# Fitting an antibody to the sheet and loops of uL18

The site on bacterial large ribosomal subunit protein uL18 poses a mixed chemical problem. Its strands expose aromatic and aliphatic side chains among polar ones, while the neighboring loops and helices carry many charges. A binder must cover the greasy patches while giving the polar groups it buries a substitute for water.

The target sequence: MHKDKSETRKKVKARIRKRVRAKIRGSAERPRVFVFKSNRYIYVQAVNDENGTVLVSACTLEKALKEKVKNTKNKDACQSLGQVLAERLKEKKIERIVFDRGTYPYHGRVKTLADALRKGGLAF

The starting antibody Fv, with heavy and light variable domains: VH: QVELVQSGAEVKKPGESLKISCKGSGYTLTDYVIGWVRQAPGKGLEWMGEIMTDDGDTEYSPSFQGQVTISADKSISTAYLQWSSLKASDTAMYYCARLDGTSLALEYWGQGTLVTVSS VL: DIALTQPASVSGSPGQSITISCTGTSSDKGYYYSFSWYQQHPGKAPKLMIYEVSWRASGVSNRFSGSKSGNTASLTISGLQAEDEADYYCSSQSGSISNQVFGGGTKLTVL

The predicted pose of the binder on its target:
């Protein structure tokens, strides 16, 4: 059995990342929802990974969202963002998603976004 | 009609300061993000950074951090790009553009400001 | 950090379809779903053609279409016309959605 811990850990990490990516794939019926962010604003997308399309998106820079919240990157902005995205998904008859937190820890703003999506009626 | 109008062409010497402008009309400047894009003669497009014009908060491309200053004066619907000390390598066309808040694409572009820096 | 690679040039005859590719450095290194395409005629400012991979900007002919497979976005121009002769740039983001990245540009020549 190979005993090089550094090389073995690199292979295990690569295998785990490959496995996670395979489980987090969006379809038209169950799109993948994930987050991009900057210092001041947050952008989310629902994507179909099978054909590489963006089905819906939302951003805290949108006029309606920006008028509702003073800080475009805090938890209140994430709650509003999740509500808007859920509405857009429901308008397209989408009720199920795969939530992709990417490299972000599942707490704080990311958790608030996920909770708002669930409150908006999306299963995941 | 949404329009971004930039200040006129500049001919400068190395070491001089410069501030160029981008005036917006047909929309409320404070509702949007303005970005700056450089295009050296015969070369491609390069992102420099952006400003949220409601409070003046900026974010720079790593390549341009500390090299230029982006600012805005919302009372006159204008964004600025500024150098404290120009170099010959700053010779380029400079565009301002408005970021679309939903798509993150550069929806509207100014006409460009040619900056020529020569000794 | 994400680099976007485009061919330096492509060419086609009037009426043909052509495709311009834009390949990111790795699917593991960033997010490639906010792809945009810009057309630039000589002496003019760039014009947004395609946003979010495949959505046409307002006023853009349906001869222009965008798609994505893996970390490669494609701009397809069908029914090629003389006025399509221009430089084309793809764009996405690296690390932060405030950090746009452009491809090196592709010169389209209509023969």

All structures here are modeled, so read every effect on binding as a prediction rather than a measurement. Numbering is sequential along each chain and follows no antibody scheme. Each mutant is made from, and compared with, the best design so far, called the parent.

## 1. Light I97S

Light Ile97, in CDR-L3, lies against target Phe36, Lys37, Ser38, Tyr41, Ile42 and Tyr43, and shares a backbone hydrogen bond with that lysine. For the I97S mutant, predicted affinity declines, and the parent stays.

No reliable pose emerges. Serine could make the same backbone bond, so the likelier cost is the loss of isoleucine's hydrocarbon surface against three aromatic rings.

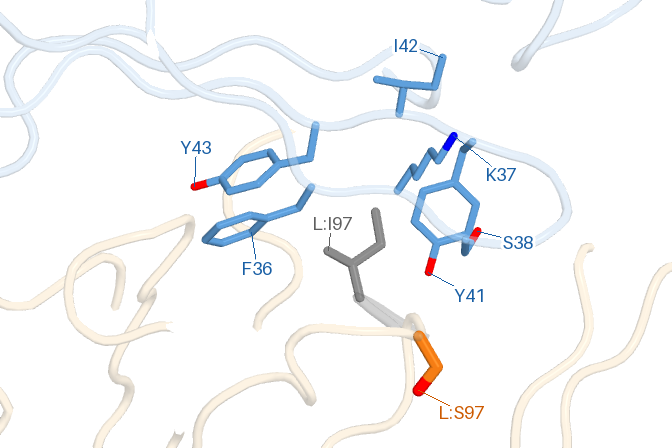
Light I97S laid onto the parent's pose near target Phe36, Tyr41 and Tyr43, with the old side chain gray, the new one orange and target residues blue. Throughout, dashed lines are the polar contacts of just the one model drawn; only those that persist from model to model count as bonds in the text.

## 2. Heavy D31R + heavy G101D + light S34T

Heavy Asp31, in CDR-H1, forms a salt bridge with target Lys63. Heavy Gly101, in CDR-H3, grazes target Cys59, Leu61 and Glu62, while light Ser34, in CDR-L1, skims target Phe36, Tyr43 and Gln45. With these changes in place, the antibody is expected to bind worse.

The pose is uncertain. Repulsion is plausible, since arginine would face a lysine and aspartate a glutamate, but the three effects cannot be separated.

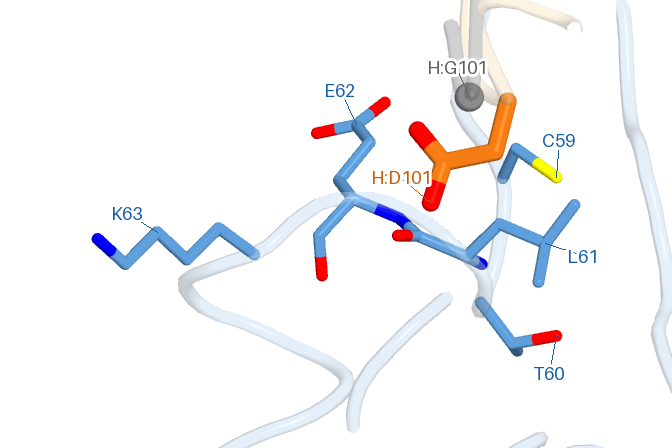
Heavy G101D laid onto the parent's pose beside target Cys59 through Lys63.

## 3. Light Q93R

Light Gln93, in CDR-L3, has no consistent contact with the target. With Q93R, the mutant ranks above the parent in predicted binding and replaces it.

Light Arg93 hydrogen-bonds to target Tyr41, probably thanks to its longer reach. Meanwhile, heavy Asp31 and Asp55 lose their salt bridges to target Lys63 and Arg40, and light Ile97 loses its backbone bond to target Lys37. The new bond may therefore be only part of the explanation.

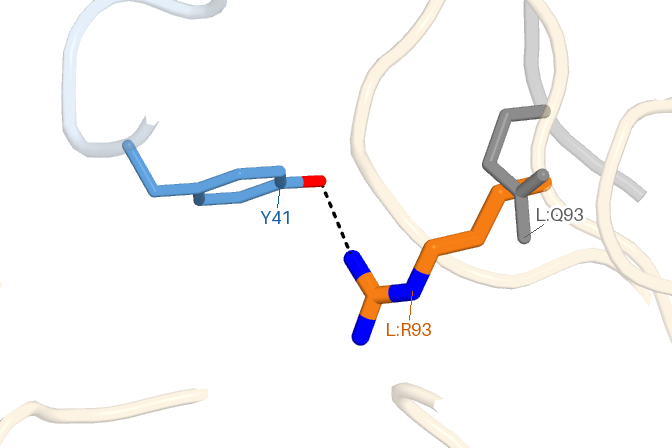
Light Q93R beside target Tyr41.

## 4. Heavy D31E + heavy L99I

Heavy Asp31 now only brushes target Lys66, and heavy Leu99, in CDR-H3, has no lasting target contact. Together, the changes are predicted to hurt binding badly.

There is no dependable pose, and the old contacts do not explain the loss. Both changes look conservative, but a longer acid or a branch closer to the backbone could alter loop shape.

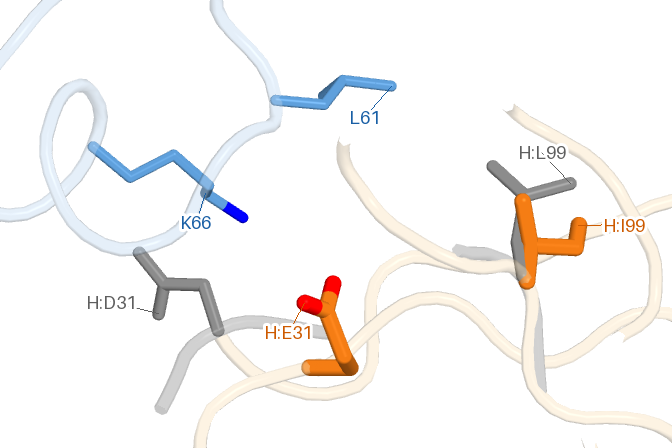
Heavy D31E + heavy L99I laid onto the parent's pose near target Leu61 and Lys66.

## 5. Heavy L104V + light Y31H + light Y33L

Heavy Leu104, in CDR-H3, rests on target Tyr41 and Tyr43. In CDR-L1, light Tyr31 and Tyr33 both meet target Phe34; light Tyr33 also touches target Phe36 and hydrogen-bonds through its backbone to target Gln45. The mutant is modeled as a far looser binder than the parent.

Its placement is unresolved. Each change shrinks a side chain facing the target's aromatic patch, so poorer packing is a reasonable guess.

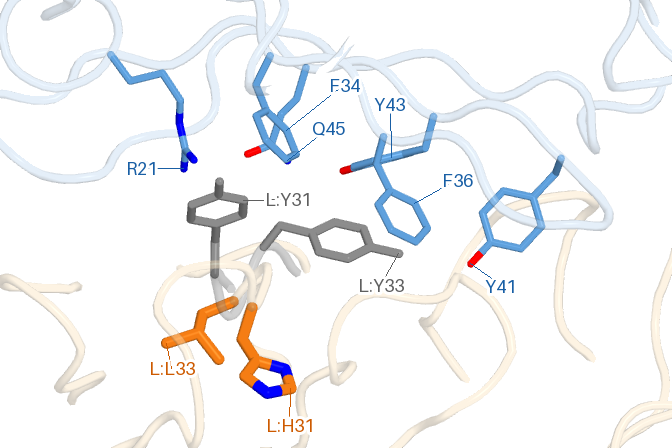
Light Y31H + light Y33L laid onto the parent's pose near target Phe34, Phe36 and Gln45.

## 6. Heavy Y32W + light S96N

Heavy Tyr32, in CDR-H1, just reaches target Lys66, and light Ser96, in CDR-L3, has no regular target partner. For this mutant, predicted affinity improves greatly, and both changes carry forward.

Heavy Trp32 makes no persistent contact, and light Asn96 only grazes target Ser38. However, light Tyr33 gains packing against target Val47 and Gly52 and a hydrogen bond to target Asp49. The benefit may be indirect, through how the loops sit, and neither change can claim it alone.

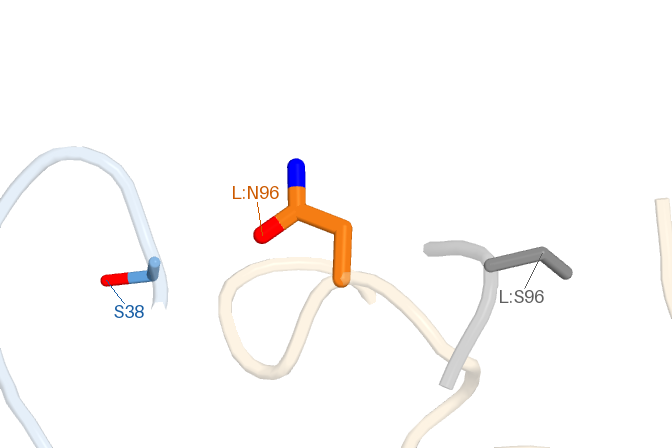
Light S96N beside target Ser38, with the old binder laid onto the new pose.

## 7. Light Y33F + light I97N

Light Tyr33 now covers target Phe34, Val47 and Gly52 through Val54, and hydrogen-bonds to target Gln45 and Asp49. Light Ile97 lies against target Phe36, Ser38 and Tyr41, with a backbone bond to the last. With both changes in place, the antibody is expected to bind far worse.

Light Phe33 sits against target Phe34, Phe36 and Tyr43 without either hydrogen bond, and light Asn97 scarcely reaches target Phe36. Heavy-chain contacts with target Tyr41, Cys59 and Leu61 also disappear. Losing an anchoring hydroxyl and a hydrophobic side chain together probably shifts the interface.

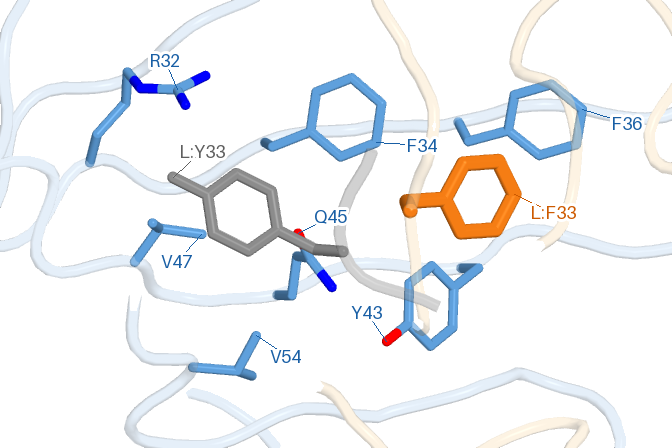
Light Y33F among target Phe34, Phe36, Tyr43, Gln45 and Val47.

## 8. Light I97S

This change is now made in a parent carrying light Arg93 and Asn96, where light Ile97 contacts target Phe36, Ser38 and Tyr41. With I97S, the mutant ranks far below the parent in predicted binding.

No trustworthy pose results. Serine loses in both backgrounds, suggesting that the altered loop still depends on nonpolar bulk here.

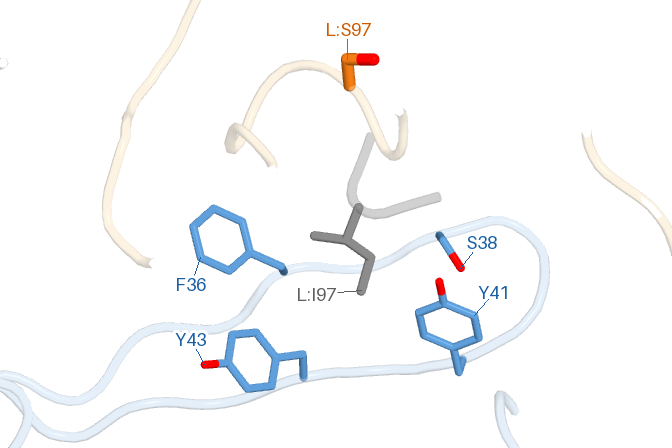
Light I97S laid onto the parent's pose near target Phe36, Ser38, Tyr41 and Tyr43.

## 9. Heavy I51Y + heavy M52W

In CDR-H2, heavy Met52 leans on target Arg40, which heavy Ile51 only brushes. The pair of changes is predicted to hurt binding severely.

The new contacts are unknown because the pose is uncertain. Methionine can bend around an arginine, whereas two large, rigid rings may crowd it or distort the antibody loop.

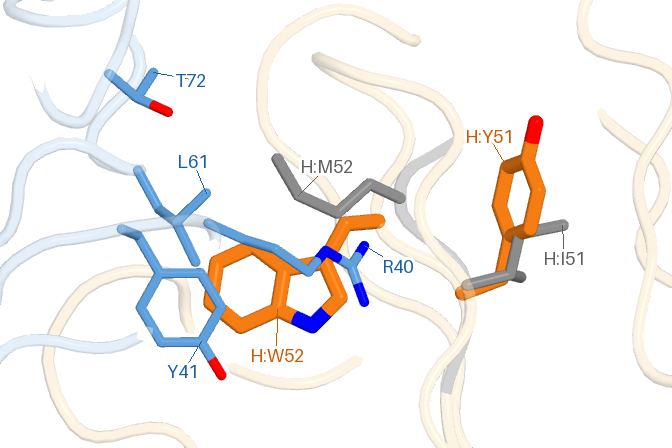
Heavy I51Y + heavy M52W laid onto the parent's pose near target Arg40, Tyr41 and Leu61.

## 10. Light E52M

Light Glu52, in CDR-L2, hydrogen-bonds to target Tyr43 and Ser57 and rests against target Val54. The computed outcome is a much looser binder than the parent.

Methionine touches all three residues but makes neither hydrogen bond, and heavy Thr102 loses its bond to target Glu62. Filling the space is apparently insufficient: the target's hydroxyls seem to need a good acceptor such as carboxylate.

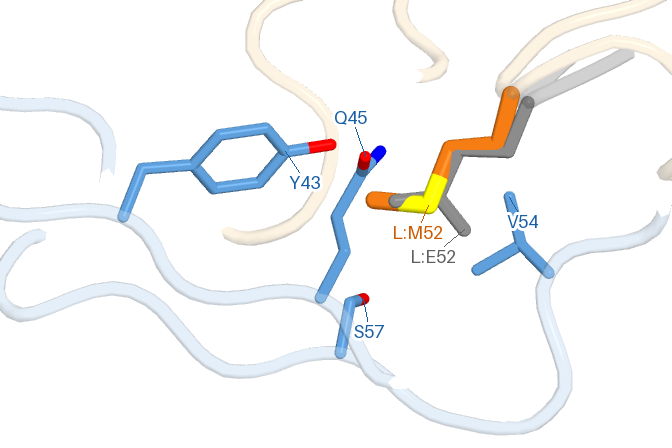
Light E52M beside target Tyr43, Gln45, Val54 and Ser57.

## 11. Heavy W32Y + heavy E50I + light W55K

Heavy Trp32, which reverts to tyrosine, has no stable target contact. Heavy Glu50, in CDR-H2, forms a salt bridge with target Arg40 and a hydrogen bond with target Tyr41. Light Trp55, in CDR-L2, hydrogen-bonds to the backbone of target Val54. For this mutant, predicted affinity improves, making it the parent.

Heavy Tyr32 skims target Lys63 and Lys66, heavy Ile50 has no consistent partner, and light Lys55 lies against target Val54. Heavy Asp31 and Thr102 gain packing on target Lys63 and Ser57, respectively, though that aspartate also nears the like charge of target Glu67. Some packing on target Phe34 and Tyr43 is lost. These exchanges do not clearly explain the gain or single out one change.

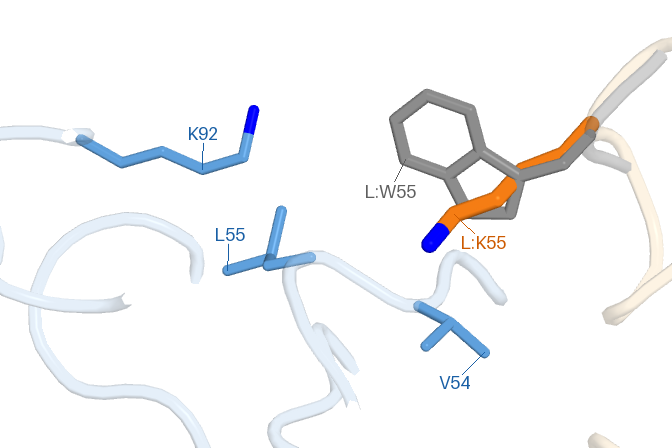
Light W55K near target Val54, Leu55 and Lys92.

## 12. Heavy G101S + light G95S

Heavy Gly101 lightly touches target Cys59, Leu61 and Glu62, and light Gly95, in CDR-L3, grazes target Phe36 and Tyr41. With both serines in place, the antibody is expected to bind worse.

Heavy Ser101 settles against target Leu61 and Glu62, light Ser95 makes only glancing contacts, and light Lys55 leaves target Val54. Glycine permits backbone angles that other residues resist, and either loop may need that freedom.

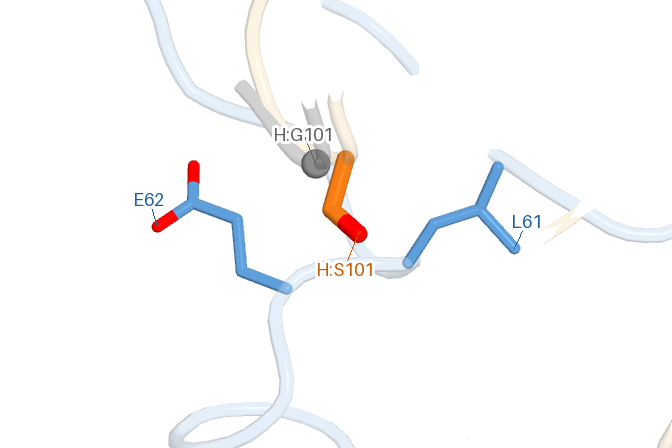
Heavy G101S beside target Leu61 and Glu62.

## 13. Heavy G101V

Here heavy Gly101, at the edge of target Cys59, Leu61 and Glu62, changes alone. With G101V, the mutant ranks below the parent in predicted binding.

Valine presses against all three, and other contacts appear elsewhere. Yet heavy Leu104, light Tyr31 and light Lys55 lose their packing on target Tyr41, Arg21 and Val54, respectively. A side chain here may buy local contact at the expense of the overall fit.

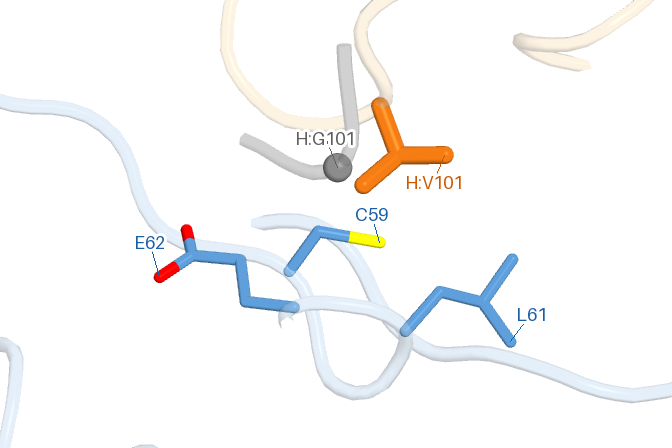
Heavy G101V beside target Cys59, Leu61 and Glu62.

## 14. Heavy D31I + heavy G101E + heavy T102I

Heavy Asp31 forms a salt bridge with target Lys63, close to target Glu67. Heavy Gly101 borders target Glu62, while heavy Thr102 hydrogen-bonds to that glutamate and touches target Ser57. These changes are predicted to hurt binding greatly.

No convincing pose emerges. Isoleucine side chains can replace neither polar interaction, and the added glutamate would face another acid. Any of these could contribute.

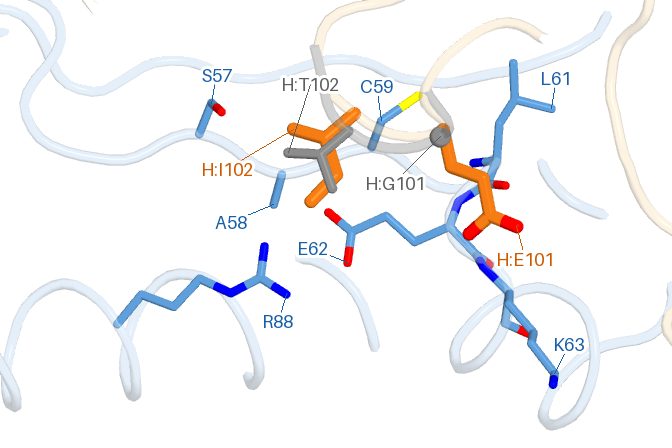
Heavy G101E + heavy T102I laid onto the parent's pose near target Ser57, Leu61, Glu62 and Lys63.

## 15. Light Y33H

Light Tyr33 spans target Val47, Gly52, Thr53 and Val54, hydrogen-bonding to target Asp49 and, through its backbone, to target Gln45. The mutant is predicted to bind far more loosely than the parent.

Histidine only brushes target Arg32, Gln45, Val47 and Val54. Its smaller, more polar ring probably cannot cover this surface or reach the aspartate.

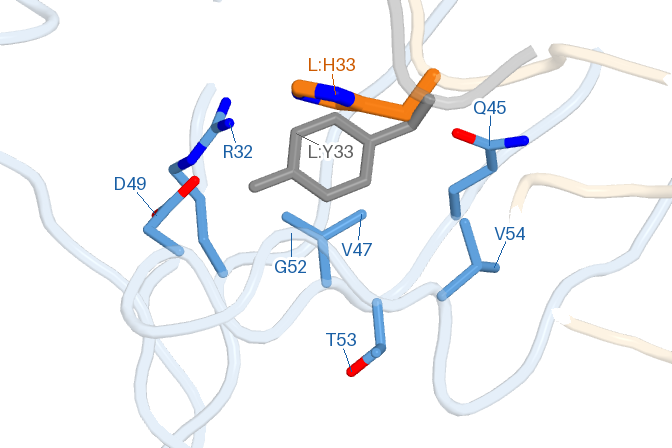
Light Y33H near target Gln45, Val47, Asp49 and Val54.

## What this target wants from a binder

The best design is mutant 11, predicted to bind far better than the start. It carries heavy E50I + light W55K + light Q93R + light S96N.

Its sequence: VH: QVELVQSGAEVKKPGESLKISCKGSGYTLTDYVIGWVRQAPGKGLEWMGIIMTDDGDTEYSPSFQGQVTISADKSISTAYLQWSSLKASDTAMYYCARLDGTSLALEYWGQGTLVTVSS VL: DIALTQPASVSGSPGQSITISCTGTSSDKGYYYSFSWYQQHPGKAPKLMIYEVSKRASGVSNRFSGSKSGNTASLTISGLQAEDEADYYCSSRSGNISNQVFGGGTKLTVL

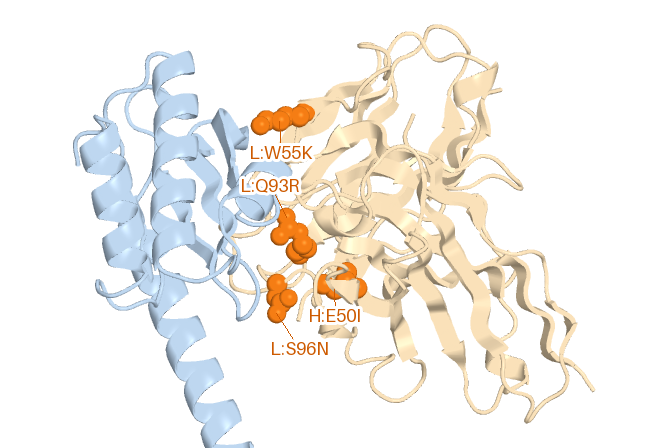
The final complex, with the target pale blue, the binder pale orange and side chains that differ from the start as orange spheres.

Against the target's sheet and adjoining loops, the predictions favor tyrosine at light 33 for broad packing and hydrogen bonding, an acceptor such as glutamate at light 52, and a hydrophobic side chain such as isoleucine at light 97. Arginine at light 93 helps on its own, although its bond to target Tyr41 is absent from the final model. Light Asn96, light Lys55 and heavy Ile50 are supported only in combinations.

Around that center, the final model pairs acids with the target's bases: heavy Asp31 with Lys63, heavy Asp54 with Lys66, heavy Asp55 and Asp57 with Arg40, and light Asp28 with Arg17. The predictions also favor keeping glycine at heavy 101 and, less directly, flexible Met52, hydrogen-bonding Thr102 and nonpolar Leu104 in the heavy chain.

They disfavor shrinking the side chains that cover the sheet, trading the hydrogen bonds of light Glu52 for packing alone and, more tentatively, crowding CDR-H2 with rings or adding like charges opposite target Glu62 and Lys63.